Side-chain edits in a minibinder against an Acinetobacter gerneri Rha family regulator

A tryptophan near the N terminus marks the binding site on the target, an Rha family transcriptional regulator from Acinetobacter gerneri, or possibly one domain of it. Basic residues flank this tryptophan, and the site continues along a C-terminal helical stretch bearing further aromatic side chains. Nothing here is measured in a laboratory: all structures and effects are computed predictions.

Target sequence: MPKYSRWDDRITFSSLDIAALINKDHKHVKRDIRLIMTNNCVKELEKYKGVYLDKYKRKQSMYLLNTNLIKLLKQHYQRRSPEVSNLIAEHMMTVYKAHNEDIERKVNKFFEMWEPGCK

Starting binder sequence: SSEKIYRLVEKLSRRFPNISRREVARVVIELSEEYPDAENDPEVFALLEAEIVEVLSEIQRMEENQ

Co-folded model of the target and the binder:
Amino acid sequence: MPKYSRWDDRITFSSLDIAALINKDHKHVKRDIRLIMTNNCVKELEKYKGVYLDKYKRKQSMYLLNTNLIKLLKQHYQRRSPEVSNLIAEHMMTVYKAHNEDIERKVNKFFEMWEPGCK
Amino acid sequence: SSEKIYRLVEKLSRRFPNISRREVARVVIELSEEYPDAENDPEVFALLEAEIVEVLSEIQRMEENQ
């Protein structure tokens, strides 16, 4: 979980990774995300757009969800597919943990550079 | 890795003495990634610092309300 409200948008979750995680066609996950955005009056839709390269090196679209949107997506699947909802929650925790570990490494390097010999 | 960022950590640690220096550094380092030009542009650096202060203030309020 992000520790600060201002960081809600910093950590993102790709629709491509979510589709692979829950074993659902990416175009169907994108459709579900569009439905959620419409139903919740989400503004600034360009903010959440991303691109990736498919196996033929062509640019394809995806969504990069913030914490709020991935929570809404998790909720969308909860009633009919609680297993899918649980996979999404587990994925969120994995992504947050990886982010925290990355930042800890950078903090360690920062203090090693500016305060060598301090533990 | 910039000296400006290190001095900012020192400055903000003094301003927020109840937040550990390591946590101040964590916030500074994490947010500085959103402002890669801050070292070379004083206006961008001021925006970065303002955002860091807002985050540290939020942390302080959360700790006071626990």
């Amino acid at each position: 979980m992000p520790k600060y409200s201002r960081w809600d948008d910093r950590i993102t979750f790709s629709s491509l990774d979510i589709a692979a995680l829950i074993n659902k066609d990416h175009k169907h996950v994108k459709r579900d995300i569009r439905l959620i955005m419409t139903n919740n009056c989400v503004k600034e839709l360009e903010k959440y757009k991303g691109v990736y390269l498919d196996k033929y090196k062509r640019k394809q679209s995806m969504y990069l969800l913030n914490t709020n949107l991935i929570k809404l997506l998790k909720q969308h699947y909860q009633r009919r597919s609680p297993e899918v909802s649980n996979l999404i929650a587990e994925h969120m925790m994995t992504v947050y943990k990886a982010h925290n570990e990355d930042i800890e490494r950078k903090v360690n390097k920062f203090f090693e550079m500016w305060e060598p010999g301090c533990k | 890795s910039s000296e400006k960022i290190y001095r900012l950590v020192e400055k903000l640690s003094r301003r927020f003495p109840n937040i550990s220096r390591r946590e101040v550094a964590r916030v500074v380092i994490e947010l500085s990634e959103e402002y890669p030009d801050a070292e070379n542009d004083p206006e961008v650096f001021a925006l970065l610092e303002a955002e860091i202060v807002e985050v540290l203030s939020e942390i302080q309020r959360m700790e006071e309300n626990q």

The binder has 66 residues and three helices. Helix 1 meets target F110, W114 and E115, helix 2 runs across the site, including the tryptophan, W7, and helix 3 faces target Y4, S5 and R6. Every edit is in the binder, and each mutant is built on and compared with the running best, initially the starting design.

Probably, E23M/R26L leaves the binder holding the target far less tightly. In helix 2, E23 forms a salt bridge with target K3 and a hydrogen bond with Y4, whereas methionine finds no steady partner. Leucine at 26 packs against target W7 and I103 but gives up the arginine's links to N100, E104 and V107. Neither edit can be blamed separately, and the starting design stays.

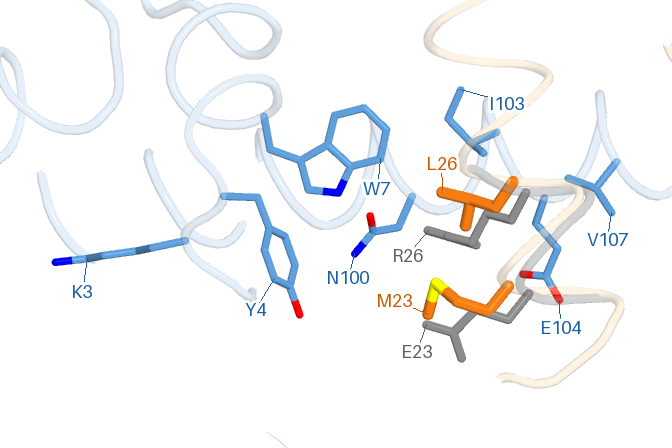
E23M/R26L near target K3, Y4, W7, I103 and E104, with old side chains in gray, new ones in orange and target residues in blue. These views use one predicted model apiece and draw its polar contacts as dashes; a bond that most other predictions lack is treated as absent in the text.

The predicted effect of E30D is favorable for binding. This helix 2 glutamate packs among target W7, R10, H99 and I103. Aspartate, one methylene shorter, keeps the salt bridge to R10 and the hydrogen bonds to R10 and H99, and adds hydrogen bonds to Y4 and W7. The shorter reach seems to place the carboxylate better among these donors. The mutant becomes the running best.

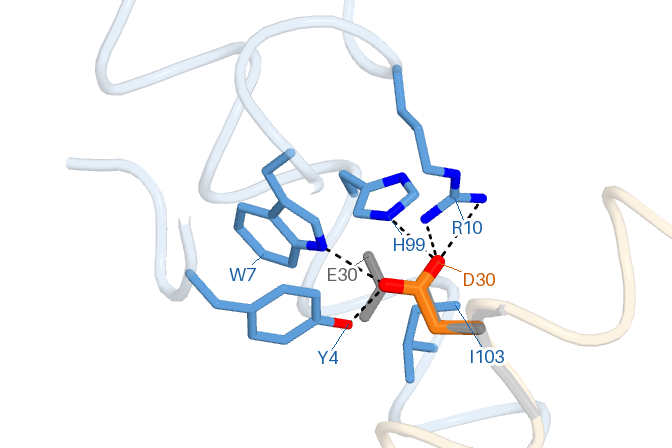
E30D with target Y4, W7, R10, H99 and I103.

With I5L/E51D, the modelled interaction is reinforced. In helix 1, leucine rests on target F110 as isoleucine does. In helix 3, aspartate retains the salt bridge to target R6 and also packs against it. Elsewhere, binder S2 gains a hydrogen bond to target W114, and binder L31 settles against target Y4. The credit cannot be divided, and both edits are carried forward.

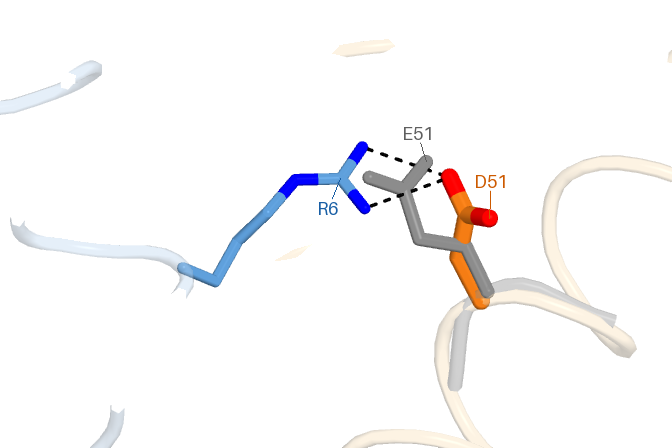
E51D beside target R6.

The R21L mutant is thought to be much less able to bind. R21, in helix 2, lies against target F111 and pairs with E115. Leucine touches F111 and W114 but has no charge, and binder S2, E3 and L5 lose their contacts with target W114 and F110. The disturbance of helix 1 may matter, although the contacts do not settle the cause. The edit is dropped.

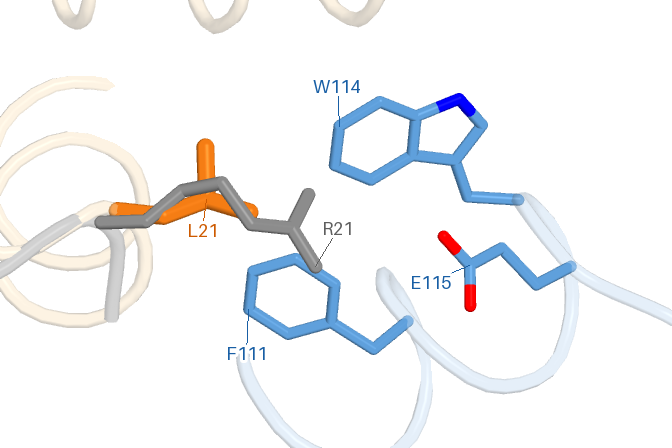
R21L with target F111, W114 and E115.

L31F probably loosens binding greatly and is not kept. The helix 2 leucine packs against target Y4, while phenylalanine lies against R6 instead, and binder E34 loses its salt bridge to that arginine. The ring may fit poorly where leucine sits.

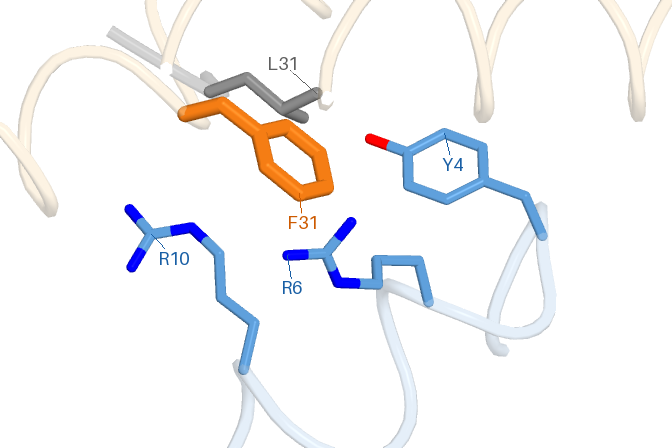
L31F with target Y4, R6 and R10.

For L31Y, the computed effect is strongly unfavorable, and leucine stays. Tyrosine also leaves target Y4, in this case for R10. The hydrogen bond from binder D30 to target Y4 and the salt bridge from binder E33 to target R10 disappear, suggesting that a large ring here unsettles its neighbors.

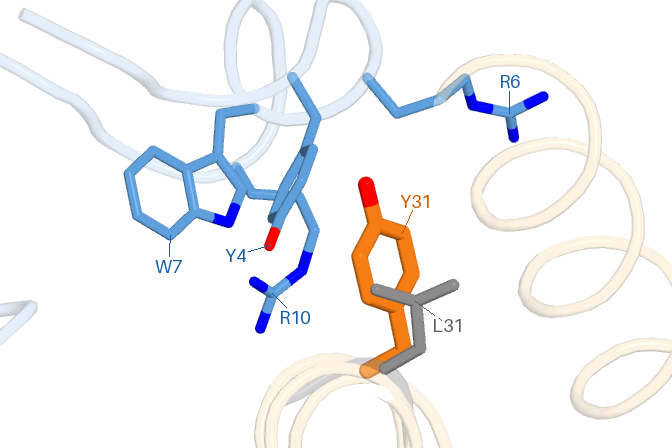
L31Y with target Y4, R6, W7 and R10.

Owing to R22W/I29T, both in helix 2, the predicted interaction is severely undermined. Tryptophan spreads over target E104, V107, N108 and F111 but lacks the arginine's salt bridge to E104 and hydrogen bond to N108. Threonine keeps the isoleucine's contacts with target K106 and V107 but no longer reaches F110. Either loss could be responsible, and both edits are discarded.

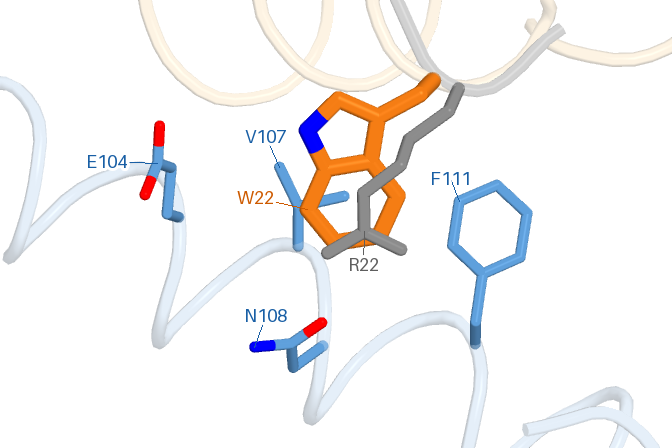
R22W with target E104, V107, N108 and F111.

The L31T mutant is expected to bind far less well and is set aside. The small, polar threonine loses target Y4 and only grazes R10, while binder E33 and E34 lose salt bridges to target R10 and R6, respectively. Excess bulk therefore cannot be the whole explanation at this position, and leucine's fit against Y4 is the likelier common factor.

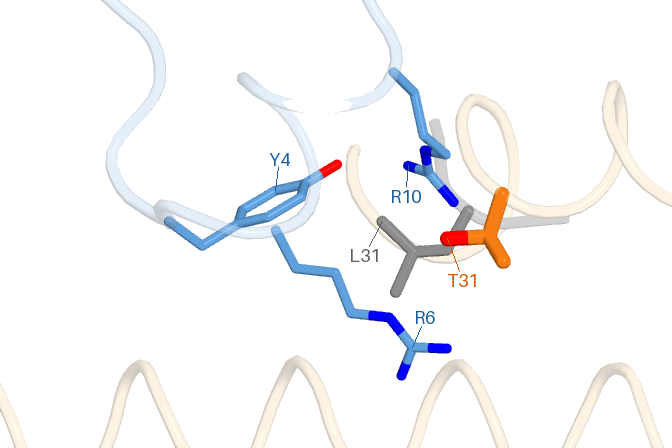
L31T with target Y4, R6 and R10.

In all likelihood, E34K/E58D leaves the binder much more loosely attached. E34, in helix 2, bridges target R6 and R10, whereas lysine brings a like charge and scarcely meets R10. E58, in helix 3, packs on target Y4 and S5 and hydrogen-bonds to S5, contacts that the shorter aspartate cannot sustain. Both changes are plausible causes, and neither is retained.

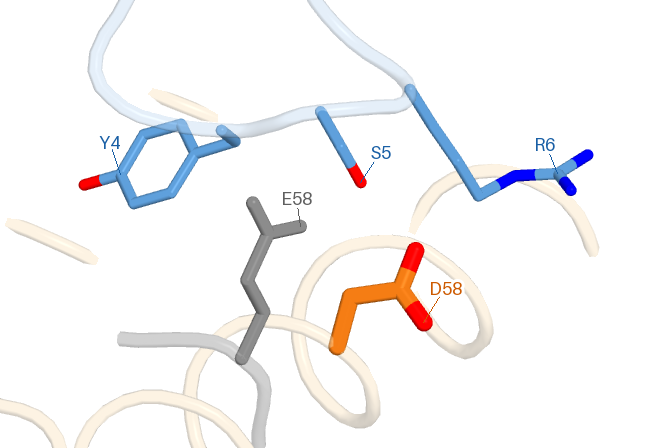
E58D with target Y4, S5 and R6.

For R26F, the effect is predicted to be favorable. The arginine pairs with target E104 and packs on I103 and V107, but it also lies near the like charge of K3. Phenylalanine trades the salt bridge for broad packing against target K3, Y4, W7, N100, I103 and E104. The ring appears to fill the space between the two parts of the site, reaching more of it than leucine does in E23M/R26L. This mutant is the new running best.

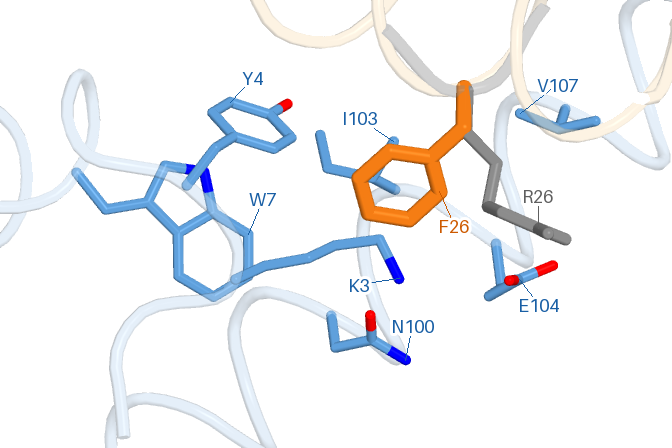
R26F with target K3, Y4, W7, N100, I103 and E104.

With E3M/E58K, the computed interaction is badly undermined. Methionine in helix 1 lies on target W114 just as glutamate does. Lysine at 58 packs on and hydrogen-bonds to target Y4 but abandons S5. Losing S5, as also happens with E58D, is a reasonable suspect, although neither mutant isolates position 58. The running best is unchanged.

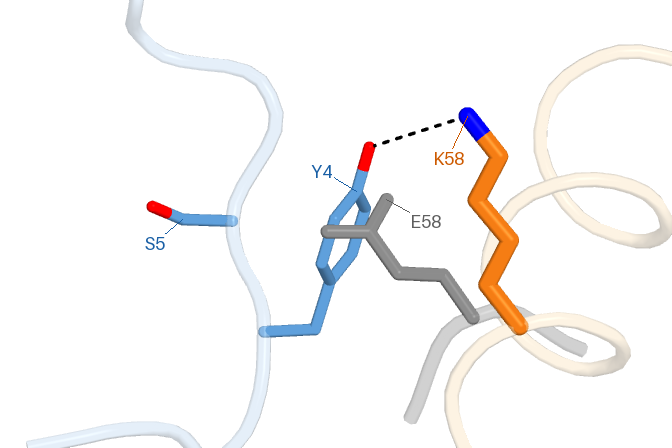
E58K with target Y4 and S5.

V55Y is thought to leave the binder far less able to bind, and it is dropped. The helix 3 valine touches target Y4, and tyrosine reaches both Y4 and R6. However, binder D30 and L31 lose their contacts with target Y4, and binder D51 stops packing on target R6. The larger side chain seems to crowd out its neighbors.

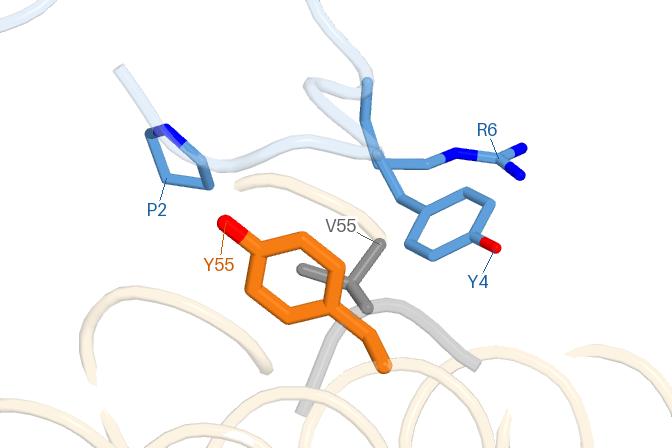
V55Y with target P2, Y4 and R6.

Probably, L31D weakens binding, so leucine is again retained. In the current running best, leucine packs on target Y4 and R6. Aspartate makes only glancing contact with R6 and R10 despite their opposite charge, and binder E34 loses its salt bridge to target R6. Like every other replacement here, it forfeits Y4, which suggests that charge cannot substitute for nonpolar fit.

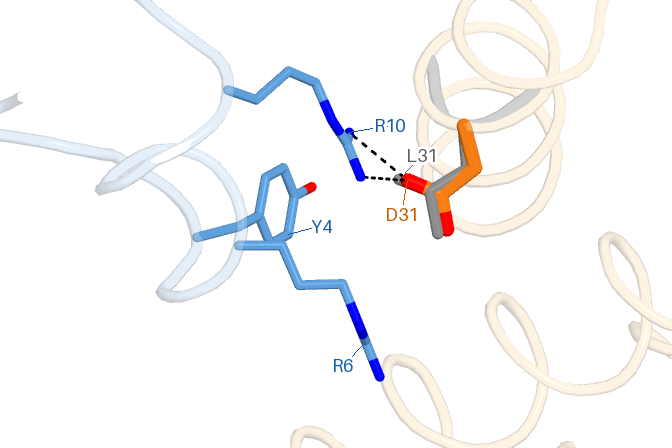
L31D with target Y4, R6 and R10.

The modelled effect of I29L is about neutral. Both isomers pack against target K106, V107 and F110, so this hydrophobic patch apparently accepts either branching pattern. The running best keeps isoleucine.

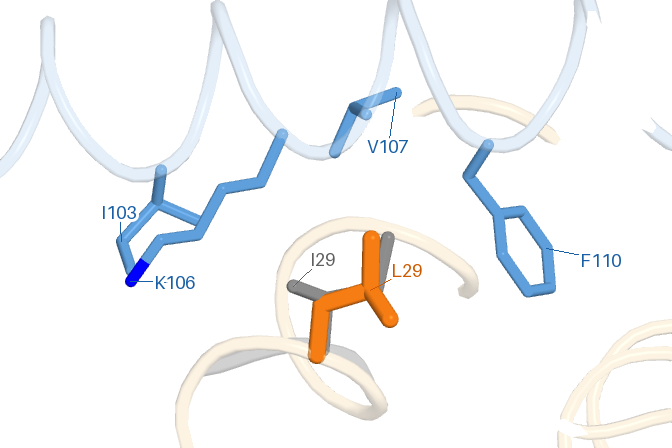
I29L with target I103, K106, V107 and F110.

With L5T, the predicted interaction is essentially undisturbed. Threonine still touches target F110, implying that this helix 1 position does not need a large hydrophobic side chain. The edit is not adopted.

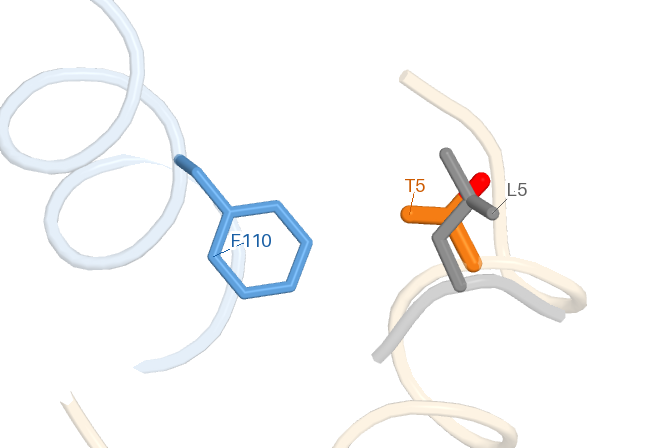
L5T beside target F110.

The L5F/R21N mutant is expected to bind about as well as the running best, which stays. Phenylalanine only brushes target F110. Asparagine keeps the arginine's contact with target F111 but loses the salt bridge to E115, while binder Y6 also releases E115 and gains a hydrogen bond to the backbone of target F110. Unless L5F compensates, that salt bridge is dispensable, and its loss alone is unlikely to explain R21L.

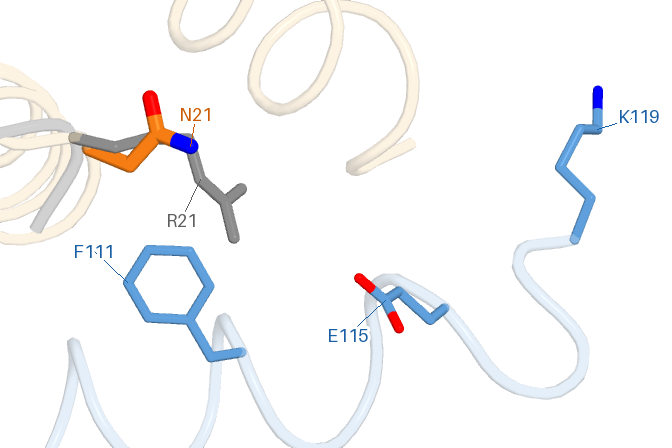
R21N with target F111, E115 and K119.

The best design overall carries I5L/R26F/E30D/E51D. It has a confidently modelled interface and is predicted to bind far better than the starting design.

Final binder sequence: SSEKLYRLVEKLSRRFPNISRREVAFVVIDLSEEYPDAENDPEVFALLEADIVEVLSEIQRMEENQ

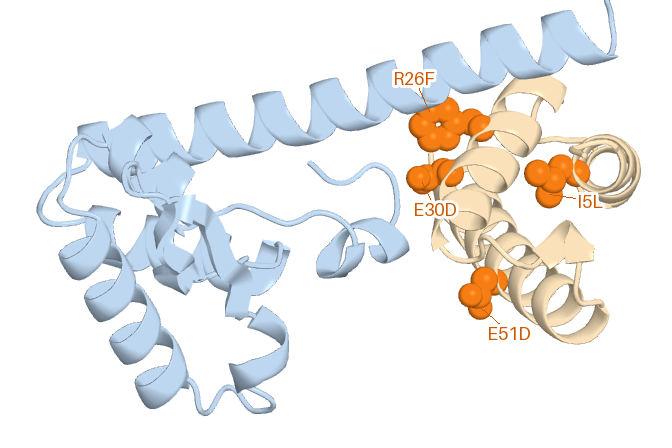
The final complex, with the target in pale blue, the binder in pale orange and side chains that differ from the start as orange spheres.

For this target, the predictions favor an interface centered on helix 2. Binder position 26 suits an aromatic ring lying among target Y4, W7 and I103, and position 30 suits a short acid that bonds to target Y4, W7, R10 and H99. Position 31 prefers leucine against target Y4 to the aromatic, small polar and acidic alternatives tried, while position 29 takes isoleucine or leucine against target V107 and F110.

Around this core, the favored design sets acids at binder positions 33, 34 and 51 against target R6 and R10, binder E58 against target S5, and binder R22 against target E104 and N108. Those edited among them are changed only in pairs, so their individual importance is less certain. Binder position 5 appears tolerant, and position 21 accepts asparagine, at least alongside L5F. The predictions argue against leucine at 21, a bulky ring at 31 or 55 and, more tentatively, lysine at 34 or 58, near the target's basic N-terminal segment.